# Mutating a minibinder against a leafhopper RNase NYN domain protein

An arginine on a target loop is the landmark of this site, surrounded in the starting model by aromatic, aliphatic and acidic binder side chains. The target is an RNase NYN domain-containing protein from Cicadellidae, and the binder has 70 residues. All structures and binding effects here are computed predictions, not experimental findings.

Target sequence: MQSYHHIFLNVCSQGEFSLKRLQICINYFEKRGHRQIKAFLPHHRINRETYSGLTLMERQGTVVFTPSRKVNGKRVASYDDRFIVQYATECGGVIVTTDNYRDLLQENPNWKETIEQRILMFSWVDDVLMFPQDPMGRHGPPLDEFLKFPD

Starting binder: QELPAFEFNEIPTDPAEARRDIRDARRHLRYIRRRHPGLGMTEELIEQLLDFLREDFARELGGEPSEFEQ

The two are predicted to dock like this:
Amino acid sequence: MQSYHHIFLNVCSQGEFSLKRLQICINYFEKRGHRQIKAFLPHHRINRETYSGLTLMERQGTVVFTPSRKVNGKRVASYDDRFIVQYATECGGVIVTTDNYRDLLQENPNWKETIEQRILMFSWVDDVLMFPQDPMGRHGPPLDEFLKFPD
Amino acid sequence: QELPAFEFNEIPTDPAEARRDIRDARRHLRYIRRRHPGLGMTEELIEQLLDFLREDFARELGGEPSEFEQ
């Protein structure tokens, strides 16, 4: 039985998306010993430059393309968030994201534990991936314990 | 080599278009289940995810989400 949470990457941060940064995130968790890592990306991340890399990752099972909506030419980003939060809720996974999902707390009470307890925020310093030492604050578990299933 | 279409364009103009979008979303979610069986993508989960879309369409078109349960 694995001792680590599933890792769900939502790396659509406020910065530019890049395959390099996606691979850095995946490598970080692989090096820690996580075996269940899924990156959730909206289909519009596929373009001429990303096609080969993203389709390979999808065939390998590391990337999942999510449905999204457009309204008046603009994507409704929160719809993709519903998929990610629902998957993490069903499997008890950790979502790696810069989004705190506060707007979804009112929408579905079943998501409350996931949104409040299993979000791991991050930041970039150049191409260096940075995580807080205490994802839940100073009274919560340190990062290593946060990423493990409870005993 | 062609990936399935995963985007729903614009607000549907009528209930028939909304129902088509629901069928397309269901096909997409079943593709995800086939490709990623370890995610626990049950038929119940698929329908729960589709219910969010049905609620959006009901709000956008006026009516009840049950009108889009095909």

Mutations are always in the binder. Each mutant is compared with the parent sequence, the best design so far.

## Phe6 to Asn, Leu49 to Lys

Loop residue Phe6 touches target Pro67 and pairs backbones with Ser68; Leu49, in helix 2, rests on target Phe83 and Gln86. The predicted grip loosens. No reliable pose emerges, possibly because lysine brings charge against an aromatic surface.

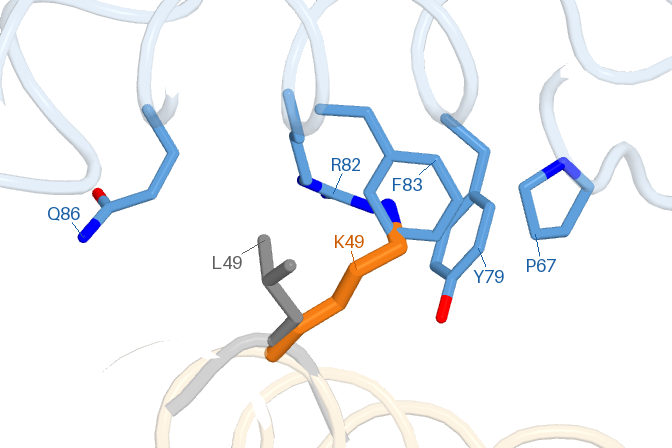
Leu49 to Lys overlaid on the parent pose near target Phe83 and Gln86, with the old side chain gray, the new orange and target residues blue. Only one of the repeated predictions is pictured each time, with dashes for its possible hydrogen bonds; some don't hold up in repeat predictions, and the text doesn't count them.

## Leu39 to Tyr, Asp56 to Tyr

Loop residue Leu39 lies against target Lys38 and Tyr87; Asp56, in helix 2, forms salt bridges with target Arg69, the landmark, and Arg82. This mutant is expected to attach less firmly. Its placement is uncertain, and losing the acid is a plausible cause.

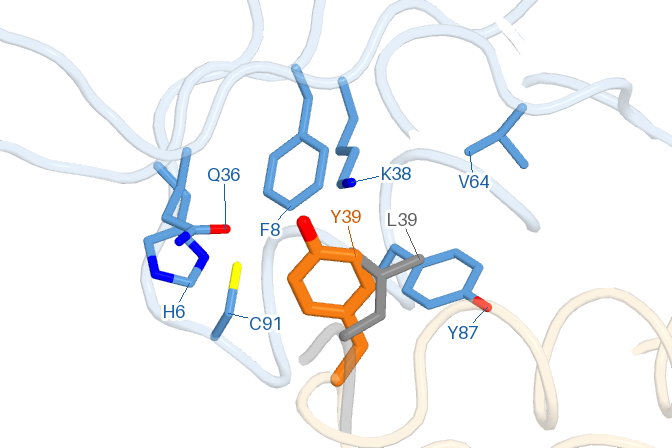
Leu39 to Tyr near target Lys38, Val64 and Tyr87.

## Glu7 to Phe, Ile11 to Glu

In the binder's opening loop, Glu7 hydrogen-bonds to target Ser68 and touches Lys70, while Ile11 meets target Val71. The prediction is no gain, no loss. Phe7 finds no lasting partner and Glu11 still reaches Val71, suggesting neither original side chain is essential.

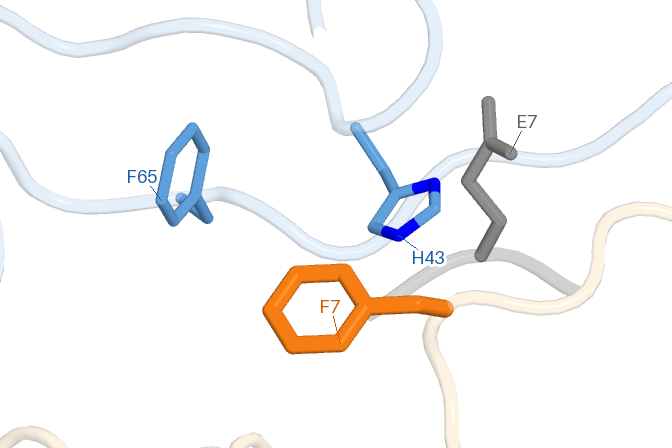
Glu7 to Phe near target His43 and Phe65, with the old binder overlaid on the new pose.

## Arg35 to Ile, Leu49 to Ile

Arg35, in helix 1, pairs with target Glu58's charge and hydrogen-bonds to the target backbone at Glu58 and Arg59. Leu49 contacts target Phe83 and Gln86. In the model, the mutant performs worse than the parent sequence. It has no dependable pose; lost polar contacts or beta-branching in the helices could be responsible.

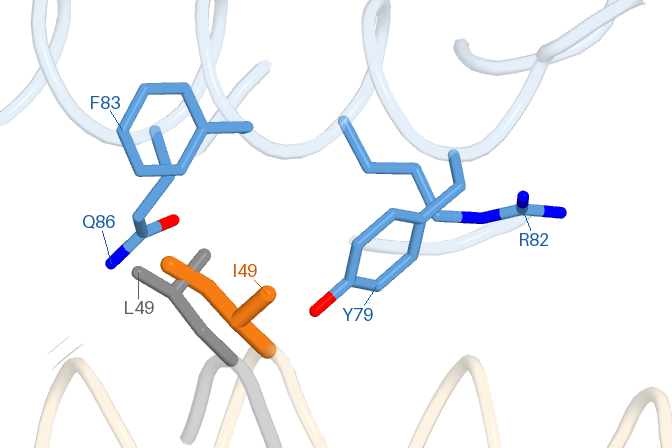
Leu49 to Ile near target Phe83 and Gln86.

## Leu45 to Glu, Glu60 to Ala

In helix 2, Leu45 touches target Gln86, Tyr87 and Glu90, and Glu60 pairs with target Arg69. Predicted binding is on par with the parent sequence. Glu45 sits near the like-charged Glu90 and Ala60 loses the salt bridge, so these contacts do not explain the tolerance.

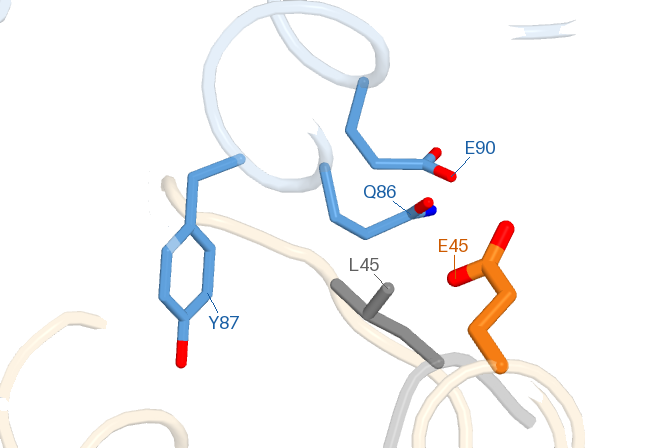
Leu45 to Glu near target Gln86, Tyr87 and Glu90.

## Tyr31 to Val, Ile32 to Gly

In helix 1, Tyr31 hydrogen-bonds to target Glu58 and Ile32 leans on target Val64. The modelled grip loosens. The binder cannot be placed reliably, perhaps because glycine removes packing and destabilizes the helix.

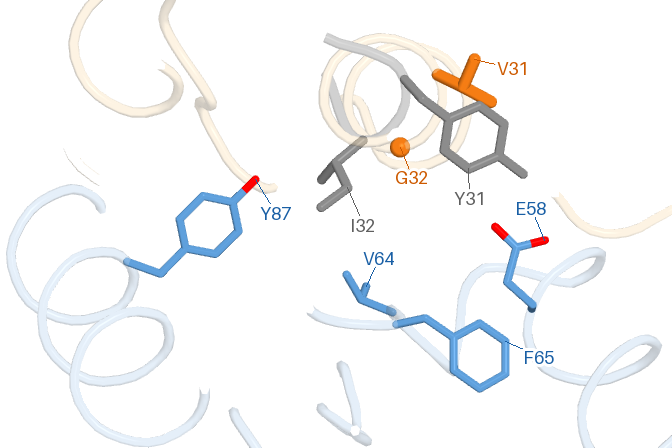
Ile32 to Gly and Tyr31 to Val near target Glu58 and Val64.

## Asn9 to Pro, His36 to Met

Both sit in loops: Asn9 grazes target Lys70, and His36 covers target Gly61 and Val64. The binder is predicted to attach less firmly. Without a trustworthy pose, a proline-distorted loop cannot be distinguished from lost histidine packing as the cause.

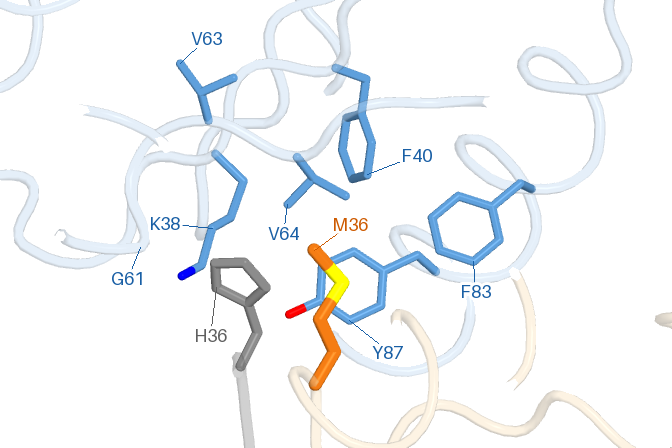
His36 to Met near target Gly61 and Val64.

## Gln48 to Lys, Leu49 to Met

In helix 2, Gln48 hydrogen-bonds to target Gln86, and Leu49 rests on target Phe83 and Gln86. This mutant is a keeper, predicted to bind far better, and becomes the parent sequence.

Met49 keeps leucine's partners and adds target Tyr79 and Arg82, including a backbone hydrogen bond to Tyr79. Lys48 only brushes target Gln86 and Glu90. A flexible, unbranched, uncharged chain probably fits where lysine and isoleucine do not, although neither mutation is tested alone.

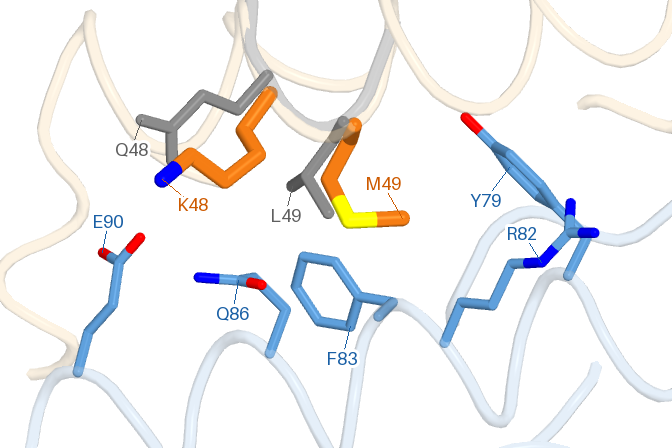
Leu49 to Met and Gln48 to Lys near target Tyr79, Arg82, Phe83, Gln86 and Glu90.

## Gly38 to Asp, Leu45 to Phe

Loop residue Gly38 skims target Gln36; Leu45 contacts target Gln86, Tyr87 and Glu90. The mutant is computed to perform far better than the parent sequence and replaces it, carrying Lys48 and Met49 forward.

Asp38 forms a salt bridge with target Lys38, while Phe45 lies against target Phe83, Gln86 and Tyr87. Both the charge pairing and the ring's fit against aromatic neighbours may contribute.

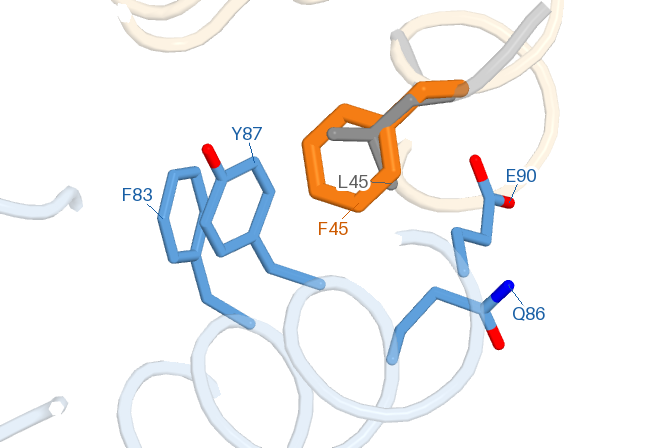
Leu45 to Phe near target Phe83, Gln86 and Tyr87.

## Phe6 to Tyr, Phe45 to Val

Phe6 now touches target His43 and Phe65 and pairs backbones with Ser68; Phe45 covers target Phe83, Gln86 and Tyr87. The predicted grip loosens greatly. Tyr6 retains only Phe65, and Val45 meets only target Glu90. Valine is probably too short for the aromatic patch, though either mutation could matter.

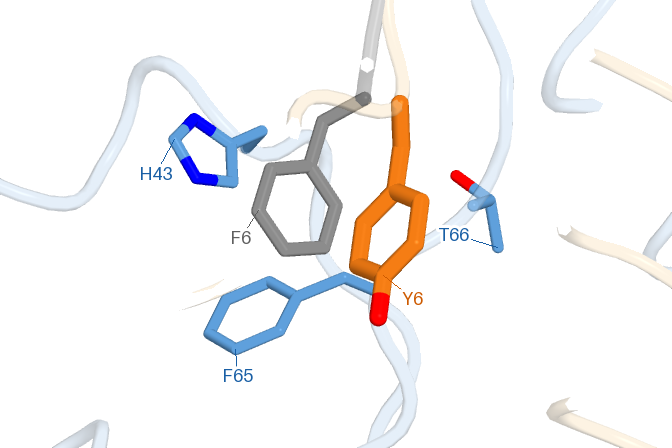
Phe6 to Tyr near target His43 and Phe65.

## Glu10 to Ala, Leu29 to Lys

Loop residue Glu10 engages target Arg69, Lys70 and Asn72; Leu29, in helix 1, rests on target Pro67 and Phe83. The binder is expected to attach far less firmly. No convincing pose remains, perhaps because lysine enters a nonpolar contact while alanine gives up a hydrogen bond.

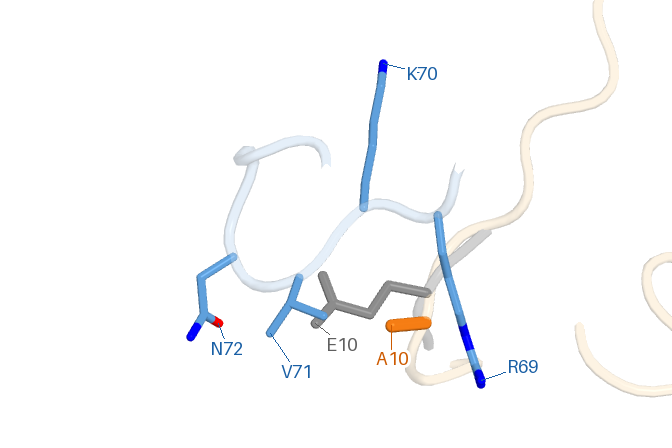
Glu10 to Ala near target Arg69, Lys70 and Asn72.

## Phe8 to Tyr, His28 to Asn

Loop residue Phe8 contacts target Pro67, Ser68, Arg69 and Tyr79. His28, in helix 1, bonds to target Phe65's backbone and touches Thr66 and Pro67. The model shows no gain, no loss. Tyr8 keeps Arg69 and the backbone bond to Ser68 while Asn28 disengages, suggesting the histidine is dispensable here.

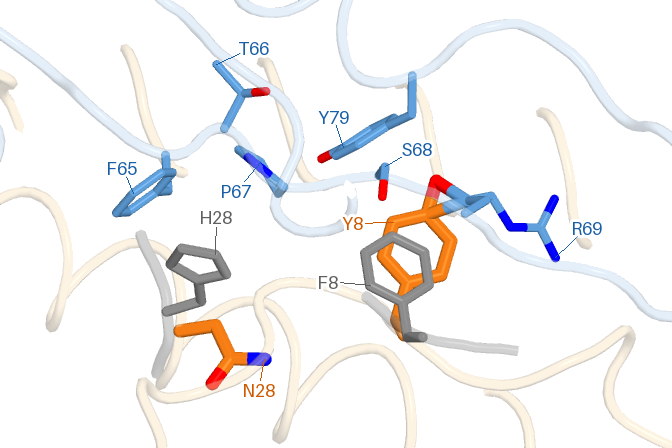
Phe8 to Tyr and His28 to Asn near target Phe65, Pro67 and Arg69.

## Phe8 to Trp, Phe45 to Tyr

Phe8 sits between target Tyr79 and the Pro67 to Arg69 stretch; Phe45 covers target Phe83, Gln86 and Tyr87. Predicted performance is far worse than the parent sequence's. Tyr45 keeps its partners and hydrogen-bonds to Phe83's backbone, but Trp8 loses Pro67 and Tyr79, possibly through excess bulk.

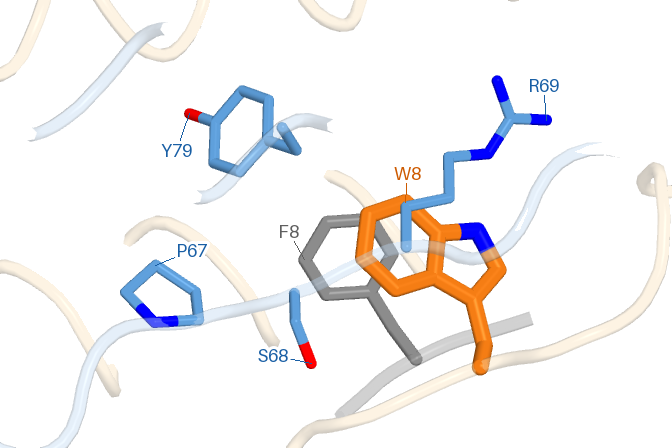
Phe8 to Trp near target Pro67, Arg69 and Tyr79.

## Phe45 to Leu, Glu60 to Tyr

Phe45 occupies the target's aromatic patch, and Glu60 pairs with target Arg69. In the model, this mutant performs far worse than the parent sequence. Leu45 touches target Tyr87 and Glu90 but misses Phe83, and Tyr60 has no stable partner. Since removing Glu60 is tolerated in an earlier mutant, losing the Phe45 ring seems the likelier cause.

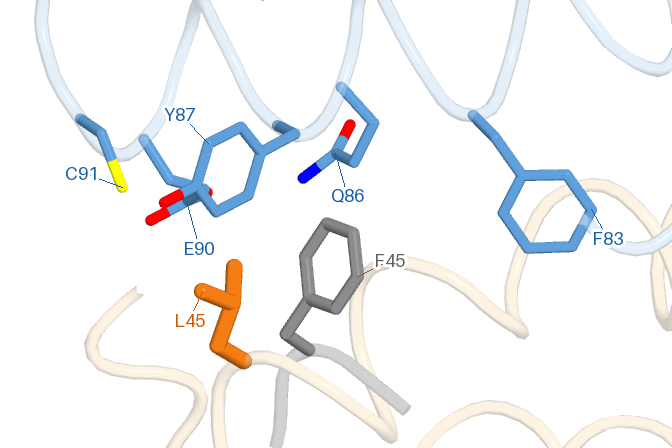
Phe45 to Leu near target Phe83, Tyr87 and Glu90.

## Tyr31 to Gln, Met41 to Ile

Tyr31 now only grazes target Glu58, and loop residue Met41 touches target Phe83. The predicted grip neither tightens nor loosens. Gln31 makes no lasting contact and Ile41 skims target Phe83 and Tyr87, so both positions appear peripheral.

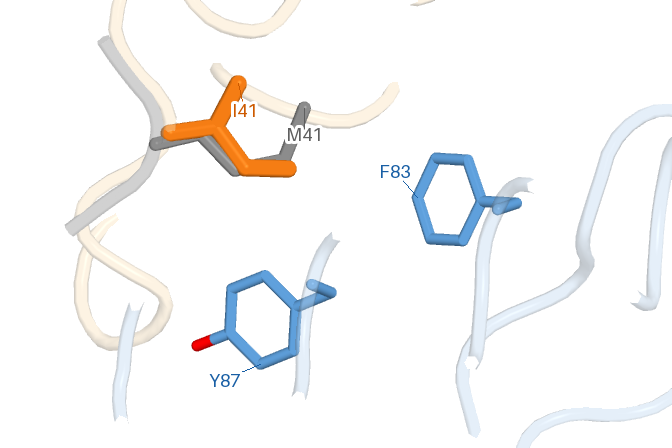
Met41 to Ile near target Phe83 and Tyr87.

## Glu7 to Phe, Lys48 to Arg

In this parent, Glu7 brushes target His44, Ser68 and Lys70, and Lys48 forms a salt bridge with target Glu90. The binder is expected to attach with equal firmness. Phe7 settles against those same neighbours without evident benefit, and Arg48 keeps the bridge, suggesting either positive residue serves.

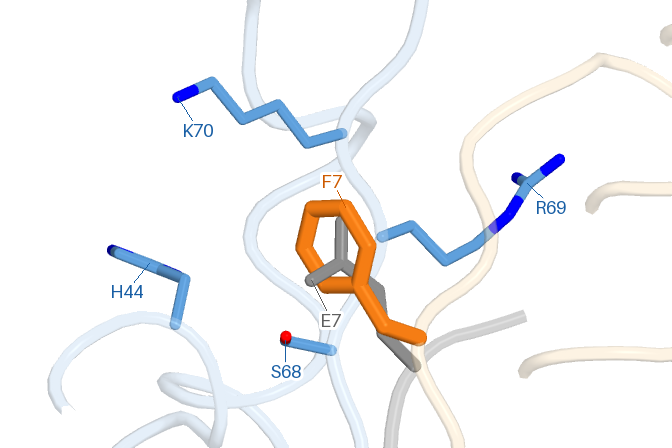
Glu7 to Phe near target His44, Ser68 and Lys70.

## Asn9 to Thr, Phe45 to Tyr

Asn9 lightly contacts target Arg69; Phe45 rests on target Phe83, Gln86 and Tyr87. This mutant is dropped, with worse predicted binding. Thr9 grazes target Lys70 and Val71, while Tyr45 again bonds to Phe83's backbone and also meets target Glu90. Both Tyr45 mutants lose ground, so accommodating the hydroxyl may cost more than its bond returns.

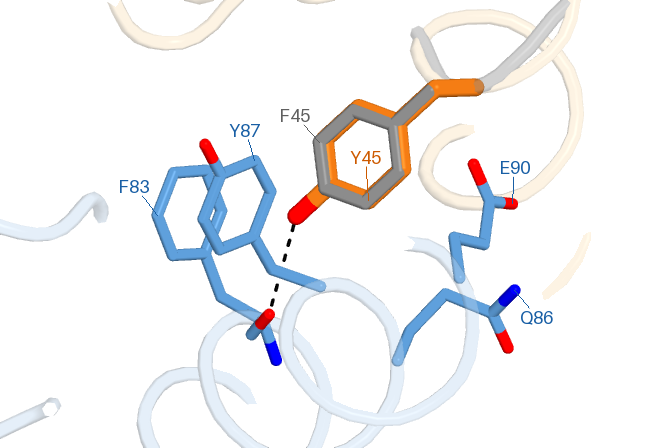
Phe45 to Tyr near target Phe83, Tyr87 and Glu90.

## The resulting design

The best design carries Gly38 to Asp, Leu45 to Phe, Gln48 to Lys and Leu49 to Met. It is predicted to bind far better than the start, with a confidently modelled interface.

Final binder: QELPAFEFNEIPTDPAEARRDIRDARRHLRYIRRRHPDLGMTEEFIEKMLDFLREDFARELGGEPSEFEQ

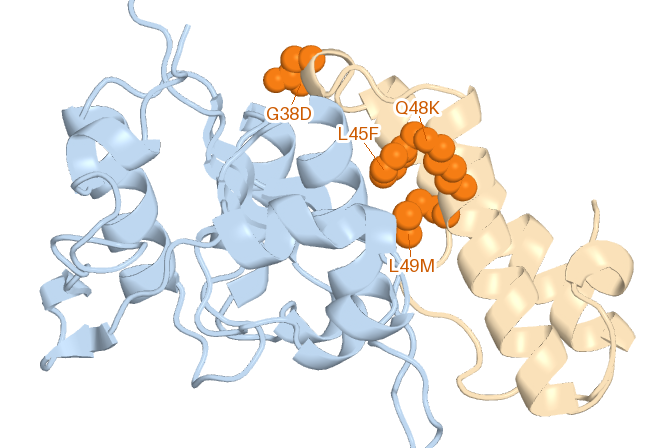
The final complex, with the target pale blue, the binder pale orange and side chains that differ from the start as orange spheres.

## What this target wants

The predictions favor nonpolar cover around target Phe83: phenylalanine at binder position 45, reaching target Tyr87, and methionine at 49, reaching target Tyr79 and Arg82. Binder Leu29, Ile32 and Leu39 extend that surface, while Phe6, Phe8 and Glu10 follow the target loop with packing and backbone hydrogen bonds.

Around this core, the models favor complementary charges: binder Arg35 with target Glu58, Asp38 with target Lys38, lysine or arginine at 48 with target Glu90, and Asp56 with target Arg69 and Arg82. Binder positions 7, 11, 28 and 41 tolerate the substitutions tried.

Because mutations come in pairs, individual preferences remain inferences. Within that limit, the predictions argue against lysine at binder positions 29 or 49, isoleucine at 49, glycine at 32, tryptophan at 8, and replacing Phe45 with valine, leucine or tyrosine.